The target was a carbonic anhydrase from Chlamydiota.

Target sequence: MTRIFFLLFLAIASLEAAQTPGEGLKRLQKGNKRFVDEALLHPDRTEERRLSLVEAQSPYAVIVTCSDSRVVPEVIFDEGLGDLFVIRVAGNVVGPTERESVEYAVDHLGPVIVVVMGHEKCGAVEAVIEGQIRDIPEIAAFIKPSVKEAKSMKSADLLRLSTELNALKMRALLLKSSIVDKKVRAKSIAVHAAFYNQQTGVVEFLGPVQK

Starting nanobody sequence: QVQLQESGGGLVMTGGSLRLSCAVSGRDIDDLNTAWFRQAPGKEREFVSGMITAINRGYSADSVKDRFTISRDKTKNTVYLQMNSLKPEDTAVYYCAAISWASVKLISEPDGMDYWGQGTQVTVSS

A model of the two together, with the target as the first chain:
């Protein structure tokens, strides 16, 4: 009659209120390390997981990234159903609809981290650099200030620099949101910019790192 | 409160060099993007050089490229402008300026800066 108490001890391990911005960052980095090392665990992808999410979601992270078919957040971070709230748009821009999507997640779903992730060889950033923007005028308008600044810097790798500056600028736009800023000031979330290096598989976080 | 204090200005002959310093108090320079601006008599304040902290990269305006280099020393919480091959047209009051590294505003835009130093005079004589 004593076997029931052992099972209840394992069921107490709830992650809801224990997650912090620092823990969220480490979880993303560990998942990315599994991707880089070809040691994927494929977590949270079962039928049971899918059914458990029918009534609600509780993603720990919000990822704003490019729509590029080579950039798949759940693969790159080795996450599954319900783990990430993902906004994908060409050039990982943060226009009004992307901002509202992030605000919705931050205000209602309890994530601890937001990441704006650019990537190597981004076609939208390259199009702005080359002036090939006729088909993407709205996206280009968000990217142009970063490309202009990068050109002033005379970098040997203009595309990478422009992509990094764009991710940083889009992060800065999110921080202008009163909803996002309130959560950052309360230290319940952190907002980062990152660069996905497709040659190594590594996601590089940009700027001063908050621990 | 953030304070910026420039030093190192003065009189120098054409072809000479100066190094300007901007001591920052009240905030860690890792939390700021910083820039140097200058204003010659009768002219608008113009961007000279800036530092983007998130990627640890400095750059300079085309008019002074290859001659002026921005740098910083975290242990002294100080930003520098190394000015080489000085010309009479470099004569101006030089200002250190800063903004949060998280700001949307470009460091090349004077209207975007939150903090300003008092300025230091640089005079390049023939």
């Amino acid at each position: 009659m004593t076997r029931i108490f052992f099972l209840l001890f394992l069921a107490i391990a709830s992650l809801e209120a224990a997650q912090t911005p620092g823990e969220g960052l480490k979880r993303l980095q560990k998942g990315n390390k599994r991707f880089v090392d070809e040691a994927l665990l494929h977590p949270d992808r079962t039928e049971e997981r899918r059914l458990s999410l029918v009534e609600a979601q509780s993603p720990y992270a919000v990822i704003v990234t490019c729509s590029d078919s080579r950039v798949v957040p759940e693969v790159i971070f080795d996450e599954g159903l319900g783990d990430l709230f993902v906004i994908r748009v060409a050039g990982n821009v943060v226009g009004p609809t992307e901002r509202e999507s992030v605000e919705y997640a931050v205000d209602h779903l309890g994530p601890v981290i937001v990441v704006v992730m650019g990537h190597e060889k981004c076609g939208a950033v390259e199009a702005v650099i080359e002036g090939q923007i006729r088909d993407i005028p709205e996206i280009a308008a968000f990217i142009k200030p970063s490309v202009k600044e990068a050109k002033s810097m005379k970098s040997a790798d203009l595309l990478r620099l422009s992509t990094e500056l764009n991710a940083l600028k889009m992060r800065a736009l999110l921080l202008k949101s009163s909803i996002v800023d309130k959560k950052v000031r309360a230290k319940s979330i952190a907002v980062h910019a990152a660069f996905y290096n497709q040659q190594t598989g590594v996601v590089e976080f940009l700027g001063p790192v908050q621990k | 409160q953030v304070q910026l204090q420039e030093s190192g200005g003065g009189l120098v002959m054409t072809g000479g060099s100066l190094r300007l310093s901007c001591a920052v108090s009240g905030r860690d320079i890792d939390d700021l993007n910083t820039a140097w601006f200058r204003q010659a008599p009768g002219k608008e304040r113009e961007f000279v050089s800036g530092m983007i902290t998130a990627i640890n990269r400095g750059y300079s305006a085309d008019s002074v490229k290859d001659r002026f280099t921005i740098s910083r020393d975290k242990t002294k919480n100080t930003v520098y402008l190394q000015m080489n091959s000085l010309k009479p047209e470099d004569t101006a009051v030089y200002y250190c300026a800063a903004i949060s590294w998280a700001s949307v505003k470009l460091i090349s835009e004077p209207d975007g800066m939150d903090y300003w130093g008092q300025g230091t005079q640089v005079t390049v004589s023939s």

All structures and outcomes here were computed, and none was confirmed by experiment.

Trial 1 made W101→P and L106→I in the binder's CDR3 loop. W101 had rested against the target's R171 and P208, and L106 against its E149. Binding rose, per the model, and this variant became the running best. P101 only grazed the target, but I106 reached target K148 as well as E149, and the binder's A102 settled against target L175. Removing the bulky indole may have let the loop sit better, although neither substitution was tested alone.

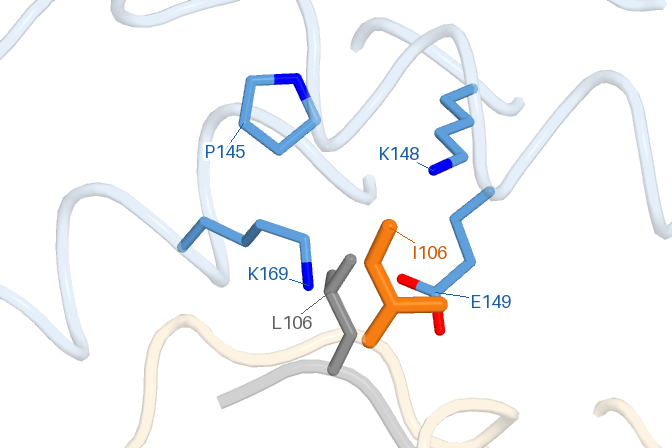
L106→I is shown beside target P145, K148, E149 and K169, with the old side chain gray, the new one orange and target residues blue. Only one of the repeated predictions is pictured each time, with dashes for its possible hydrogen bonds; the text counts only contacts that most of the models share.

Trial 2 combined S103→L with I106→L. S103 had brushed the target's A172, while I106 lay against its K148 and E149. The binder was now predicted to bind far less readily, and both substitutions were dropped. The model could not place this variant reliably, so there were no new contacts to explain the loss.

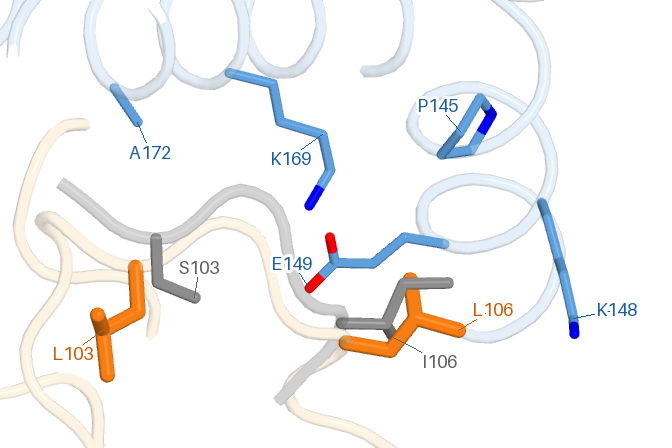
I106→L and S103→L are shown with target P145, K148, E149, K169 and A172.

Trial 3 made V104→A, shortening a side chain that touched the target's A172 and L173. Carrying it, the binder was expected to bind worse than the running best, so valine stayed. A104 still touched target L173 and formed a backbone hydrogen bond to K169, but no longer reached A172. The lost hydrophobic contact probably outweighed that bond in this version of the loop.

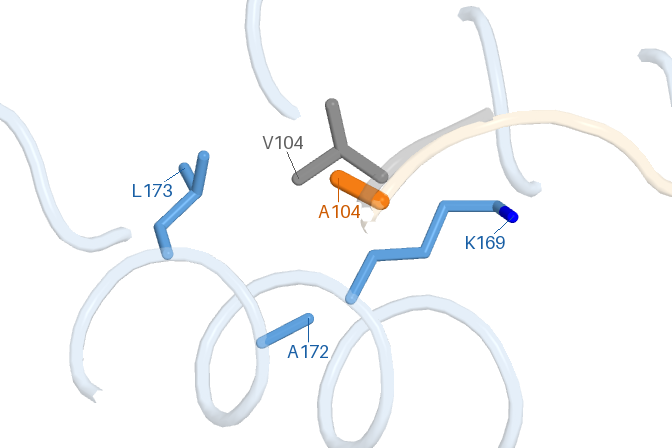
V104→A is shown beside target K169, A172 and L173.

Trial 4 made A102→M, where alanine had leaned on the target's L175. Per the model, this probably lowered affinity, and it was not kept. Methionine reached target R171 and P208 in addition to L175. Wider contact need not be better contact: the long, flexible side chain may have crowded the site or been costly to hold still.

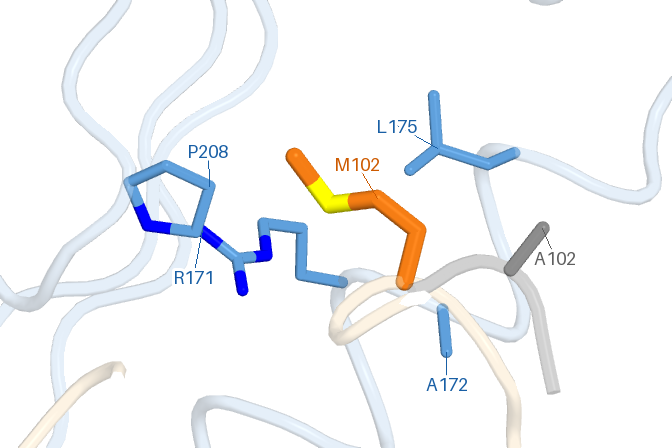
A102→M is shown among target R171, A172, L175 and P208.

Trial 5 paired A102→V with V104→G. A102 had touched the target's L175, and V104 its A172 and L173. The modelled complex was much less tight than the running best, which stood. V102 still met target L175, whereas G104 offered only a backbone hydrogen bond to K169. Losing all side-chain packing at 104 was a plausible cause, though the branched valine at 102 may have contributed.

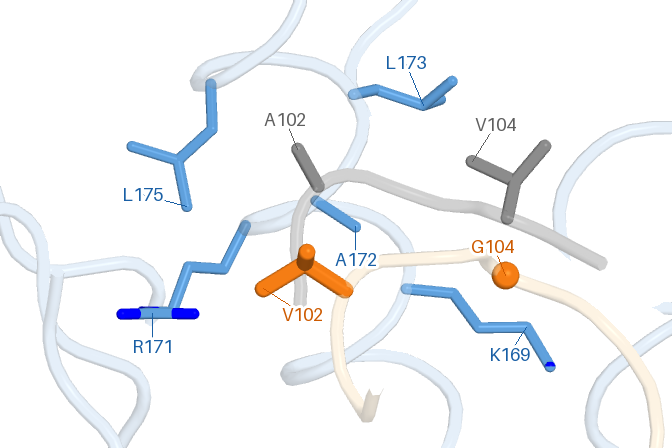
A102→V and V104→G are shown with target K169, R171, A172, L173 and L175.

Trial 6 made D30→E in CDR1, where aspartate lay against the target's P208. Predicted binding held about steady, and D30 was retained. Glutamate made only glancing contact with that proline, suggesting that close packing here mattered little as long as the charge was preserved.

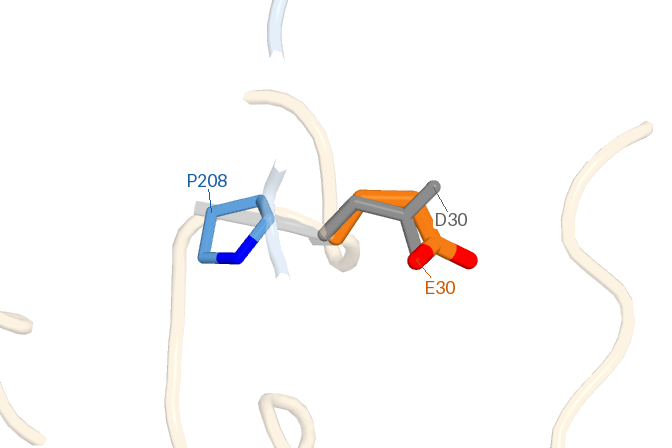
D30→E is shown next to target P208.

Trial 7 combined D30→I, R57→K, Y59→H and S103→A. D30 had touched the target's P208, R57 and Y59 its M153, and S103, faintly, its A172. The binder now engaged the target far less readily in the model, and the set was discarded. No dependable binding arrangement emerged. Disturbed CDR2 packing around target M153 was one possibility, but no single substitution could be blamed.

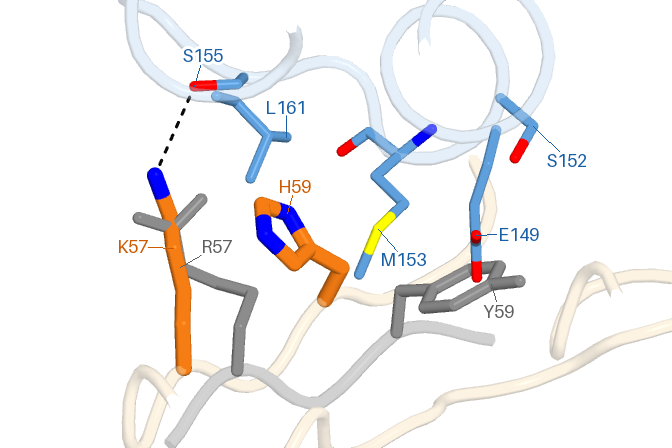
Y59→H and R57→K are shown with target E149, S152, M153, S155 and L161.

Trial 8 made P101→E, A102→N, V104→A and I107→L. P101 had skimmed the target's R171 and A172, A102 had touched its L175, V104 had met its A172 and L173, and the I107 backbone had hydrogen-bonded to its E149. With these substitutions, the binder was predicted to bind much like the running best, so none was kept. E101 formed a salt bridge and N102 a hydrogen bond with target R171, while L107 preserved the backbone bond. However, the binder's I55 lost contact with target E164 and L206, so gains and losses may have cancelled.

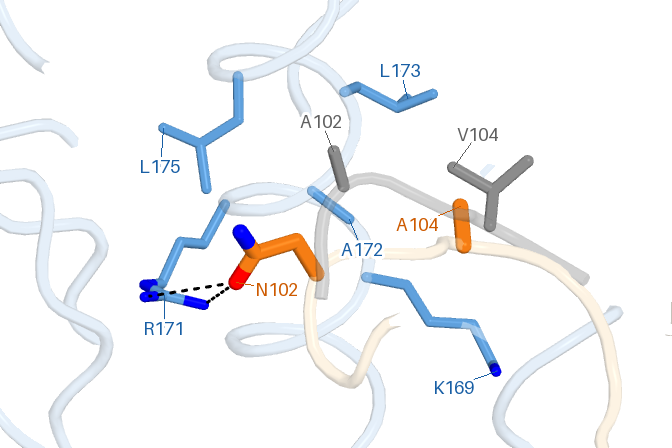
V104→A and A102→N are shown with target K169, R171, A172, L173 and L175.

Trial 9 made A102→N, K105→G, G112→A and M113→L. A102 had touched the target's L175 and the K105 backbone had bonded to its K169, while G112 and M113 made no lasting contact. According to the model, the set probably boosted affinity, and it became the running best. N102 kept the contact with target L175 and hydrogen-bonded to R171, and G105 retained the backbone bond. The binder's Y59 also gained target S152, and I106 gained target P145. An amide suits a neighboring arginine, and removing a lysine near target K169 may have eased repulsion, but the contributions could not be separated.

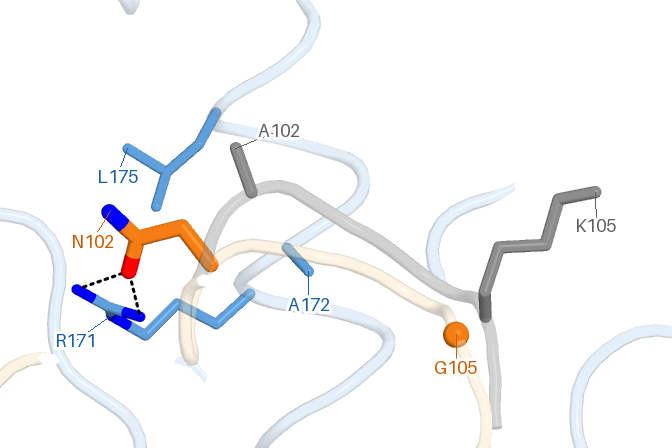
A102→N and K105→G are shown with target R171, A172 and L175.

Trial 10 paired I55→D with S103→R. I55 had rested on the target's E164, and S103 had just reached its A172. The computed complex was far weaker than the running best, and the pair was rejected. Its geometry was too uncertain to read, but aspartate would have replaced a hydrophobic side chain with a negative charge beside a glutamate. The large arginine may also have been hard to accommodate.

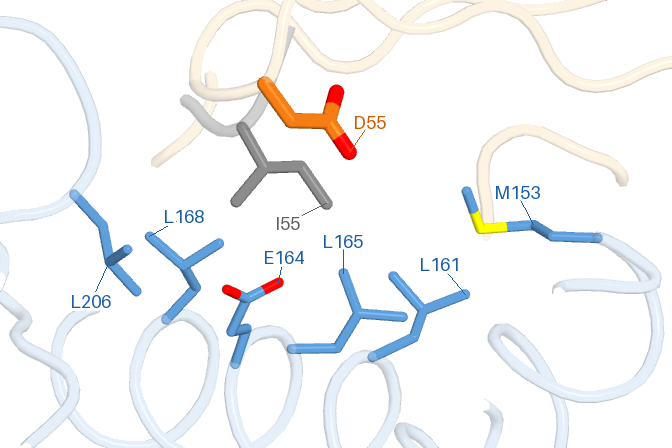
I55→D is shown with the variant laid onto the earlier design's pose, near target M153, L161, E164, L165, L168 and L206.

Trial 11 made I29→F at a CDR1 position with no persistent target contact. Modelled binding rose, and the substitution was carried forward. F29 made no steady contact either. Elsewhere, the binder's D30, N102 and V104 picked up target P208, K176 and K169, respectively, while N102 lost its hydrogen bond to target R171. The aromatic ring probably acted indirectly, perhaps by changing how the binder's loops were supported.

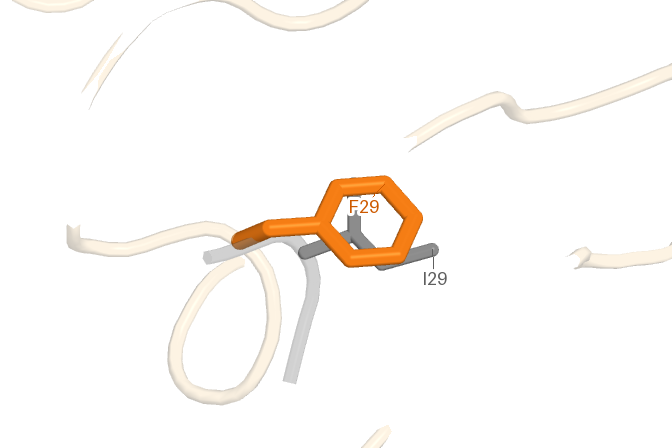
I29→F is shown with the old binder laid onto the new pose and no target residue close enough to draw.

Trial 12 combined Y59→R and S108→R. Y59 had covered the target's S152 and M153, and S108 had grazed that serine. The binder was now expected to bind much less readily, so neither was retained. The model found no trustworthy placement. Losing the aromatic ring and adding positive charge near target K148 and K154 were both possible causes.

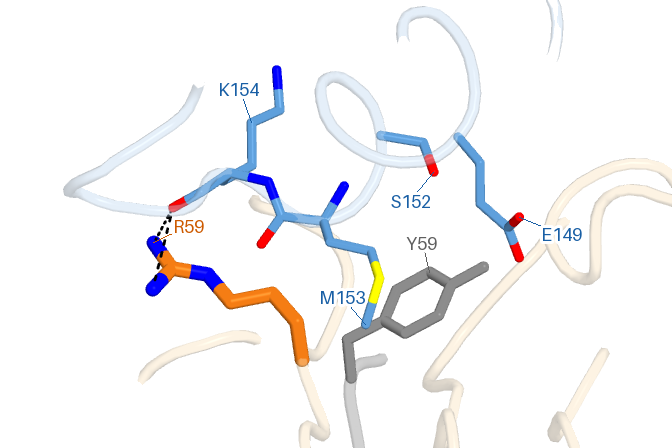
Y59→R is shown beside target E149, S152, M153 and K154.

Trial 13 made V104→E and I106→L. V104 had touched the target's K169 and L173, with a backbone bond to the former, while I106 spanned its P145, K148 and E149. Carrying the pair, the binder was predicted to bind far worse than the running best, which was unchanged. E104 formed a salt bridge with target K176 but left L173, and L106 lost target K148. An exposed salt bridge may have been poor compensation for the lost packing.

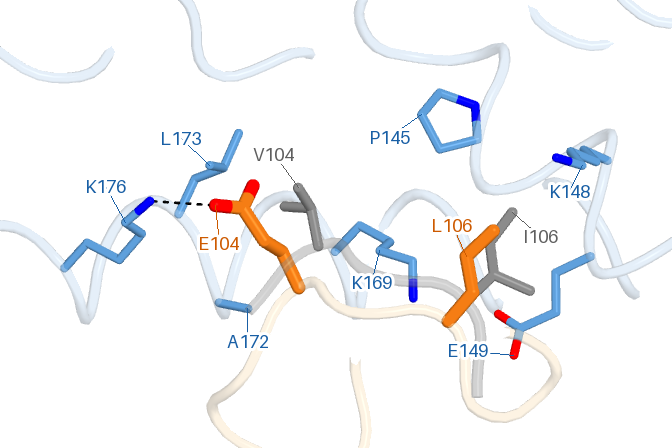
V104→E and I106→L are shown with target P145, K148, E149, K169, A172, L173 and K176.

Trial 14 combined Y59→T, P101→G, S108→R and E109→W. Y59 had lain against the target's S152 and M153, and E109 had formed a salt bridge with its K148. P101 had lightly touched target A172 and L175, and S108 target S152. Per the model, affinity probably fell sharply, and the set was dropped. R108 hydrogen-bonded to the backbone of target S152, but T59 touched only M153 and W109 found no stable partner. The lost salt bridge, the missing tyrosine ring or a looser loop could each have contributed.

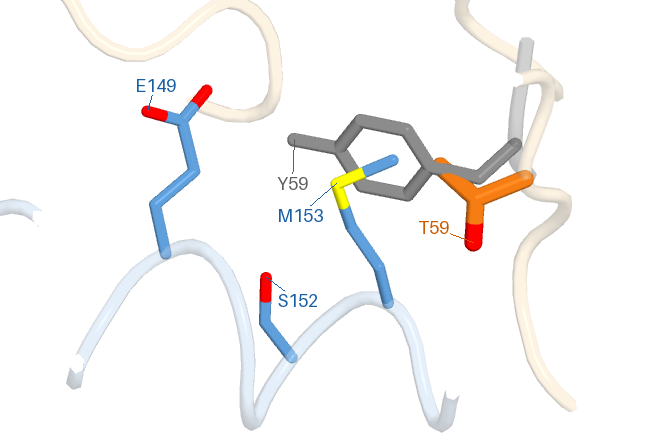
Y59→T is shown beside target E149, S152 and M153.

Trial 15 paired N102→R with I107→K. N102 had touched the target's L175 and K176, and the I107 backbone had bonded to its E149. The predicted complex was much less tight than the running best, so both were discarded. R102 gained a salt bridge to target D181 and a hydrogen bond to the L175 backbone, but K107 lost the bond to E149. That loss may have dominated, although the earlier methionine result also suggested that long side chains fit poorly at 102.

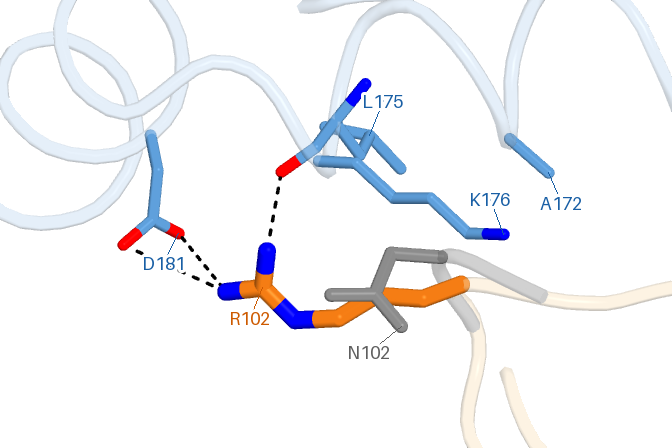
N102→R is shown with target A172, L175, K176 and D181.

Trial 16 made I99→A and V104→A. I99 had no sustained target contact, while V104 touched the target's K169 and L173 and bonded to K169 through its backbone. Binding rose in the model, and both were kept. A104 retained the packing without the hydrogen bond. The binder's D31 gained a salt bridge to target R171, and N102 a backbone bond to target K176. Less favorably, binder R27 approached the like-charged target R185, and I55 left target E164. Since V104→A alone had hurt earlier, its effect probably depended on I99→A or on the substitutions adopted in between.

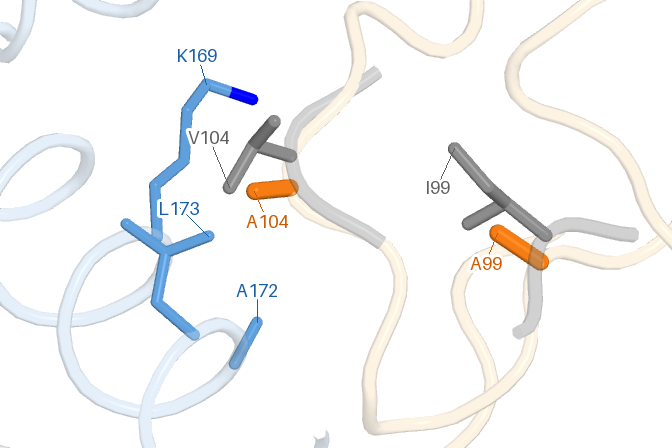
V104→A and I99→A are shown with target K169, A172 and L173.

This variant was the overall best, with far stronger predicted binding than the starting nanobody. It carried I29→F, I99→A, W101→P, A102→N, V104→A, K105→G, L106→I, G112→A and M113→L.

Final sequence: QVQLQESGGGLVMTGGSLRLSCAVSGRDFDDLNTAWFRQAPGKEREFVSGMITAINRGYSADSVKDRFTISRDKTKNTVYLQMNSLKPEDTAVYYCAAASPNSAGIISEPDALDYWGQGTQVTVSS

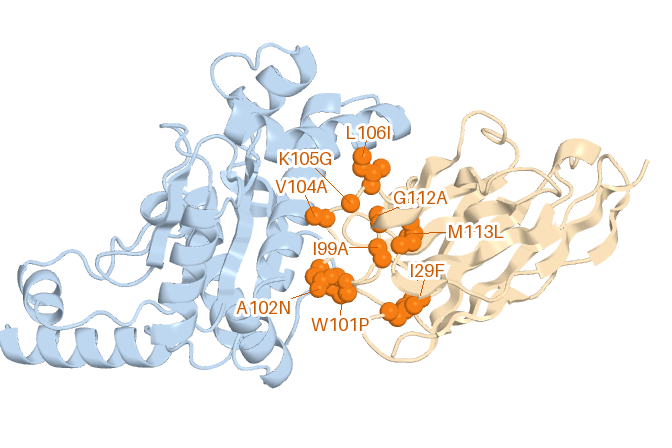
The final complex is shown with the target pale blue, the binder pale orange and side chains that differ from the start as orange spheres.

Against this target, the predictions favored a CDR3 that fitted closely along the helices with modest side chains. That meant asparagine at 102 against target L175 and K176, valine or alanine at 104 against target L173, depending on the surrounding loop, and isoleucine at 106 against target P145, K148 and E149. The backbones at binder positions 105 and 107 bonded to target K169 and E149. In CDR2, the favored design kept hydrophobic I52, A54 and I55 against target L165, L168 and L206, with R57 and Y59 over target M153. The binder's acidic D31, D62 and E109 paired with target R171, K154 and K148.

The predictions disfavored long side chains at 102. They also disfavored variants with glycine or glutamate at 104, bulk at 103, a return to leucine at 106, charge at 55, 107 or 108, or a replacement for Y59, although these were only tested in combinations. New salt bridges did not rescue variants that lost established contacts, whereas a residue outside the interface, such as F29, could improve the modelled binding.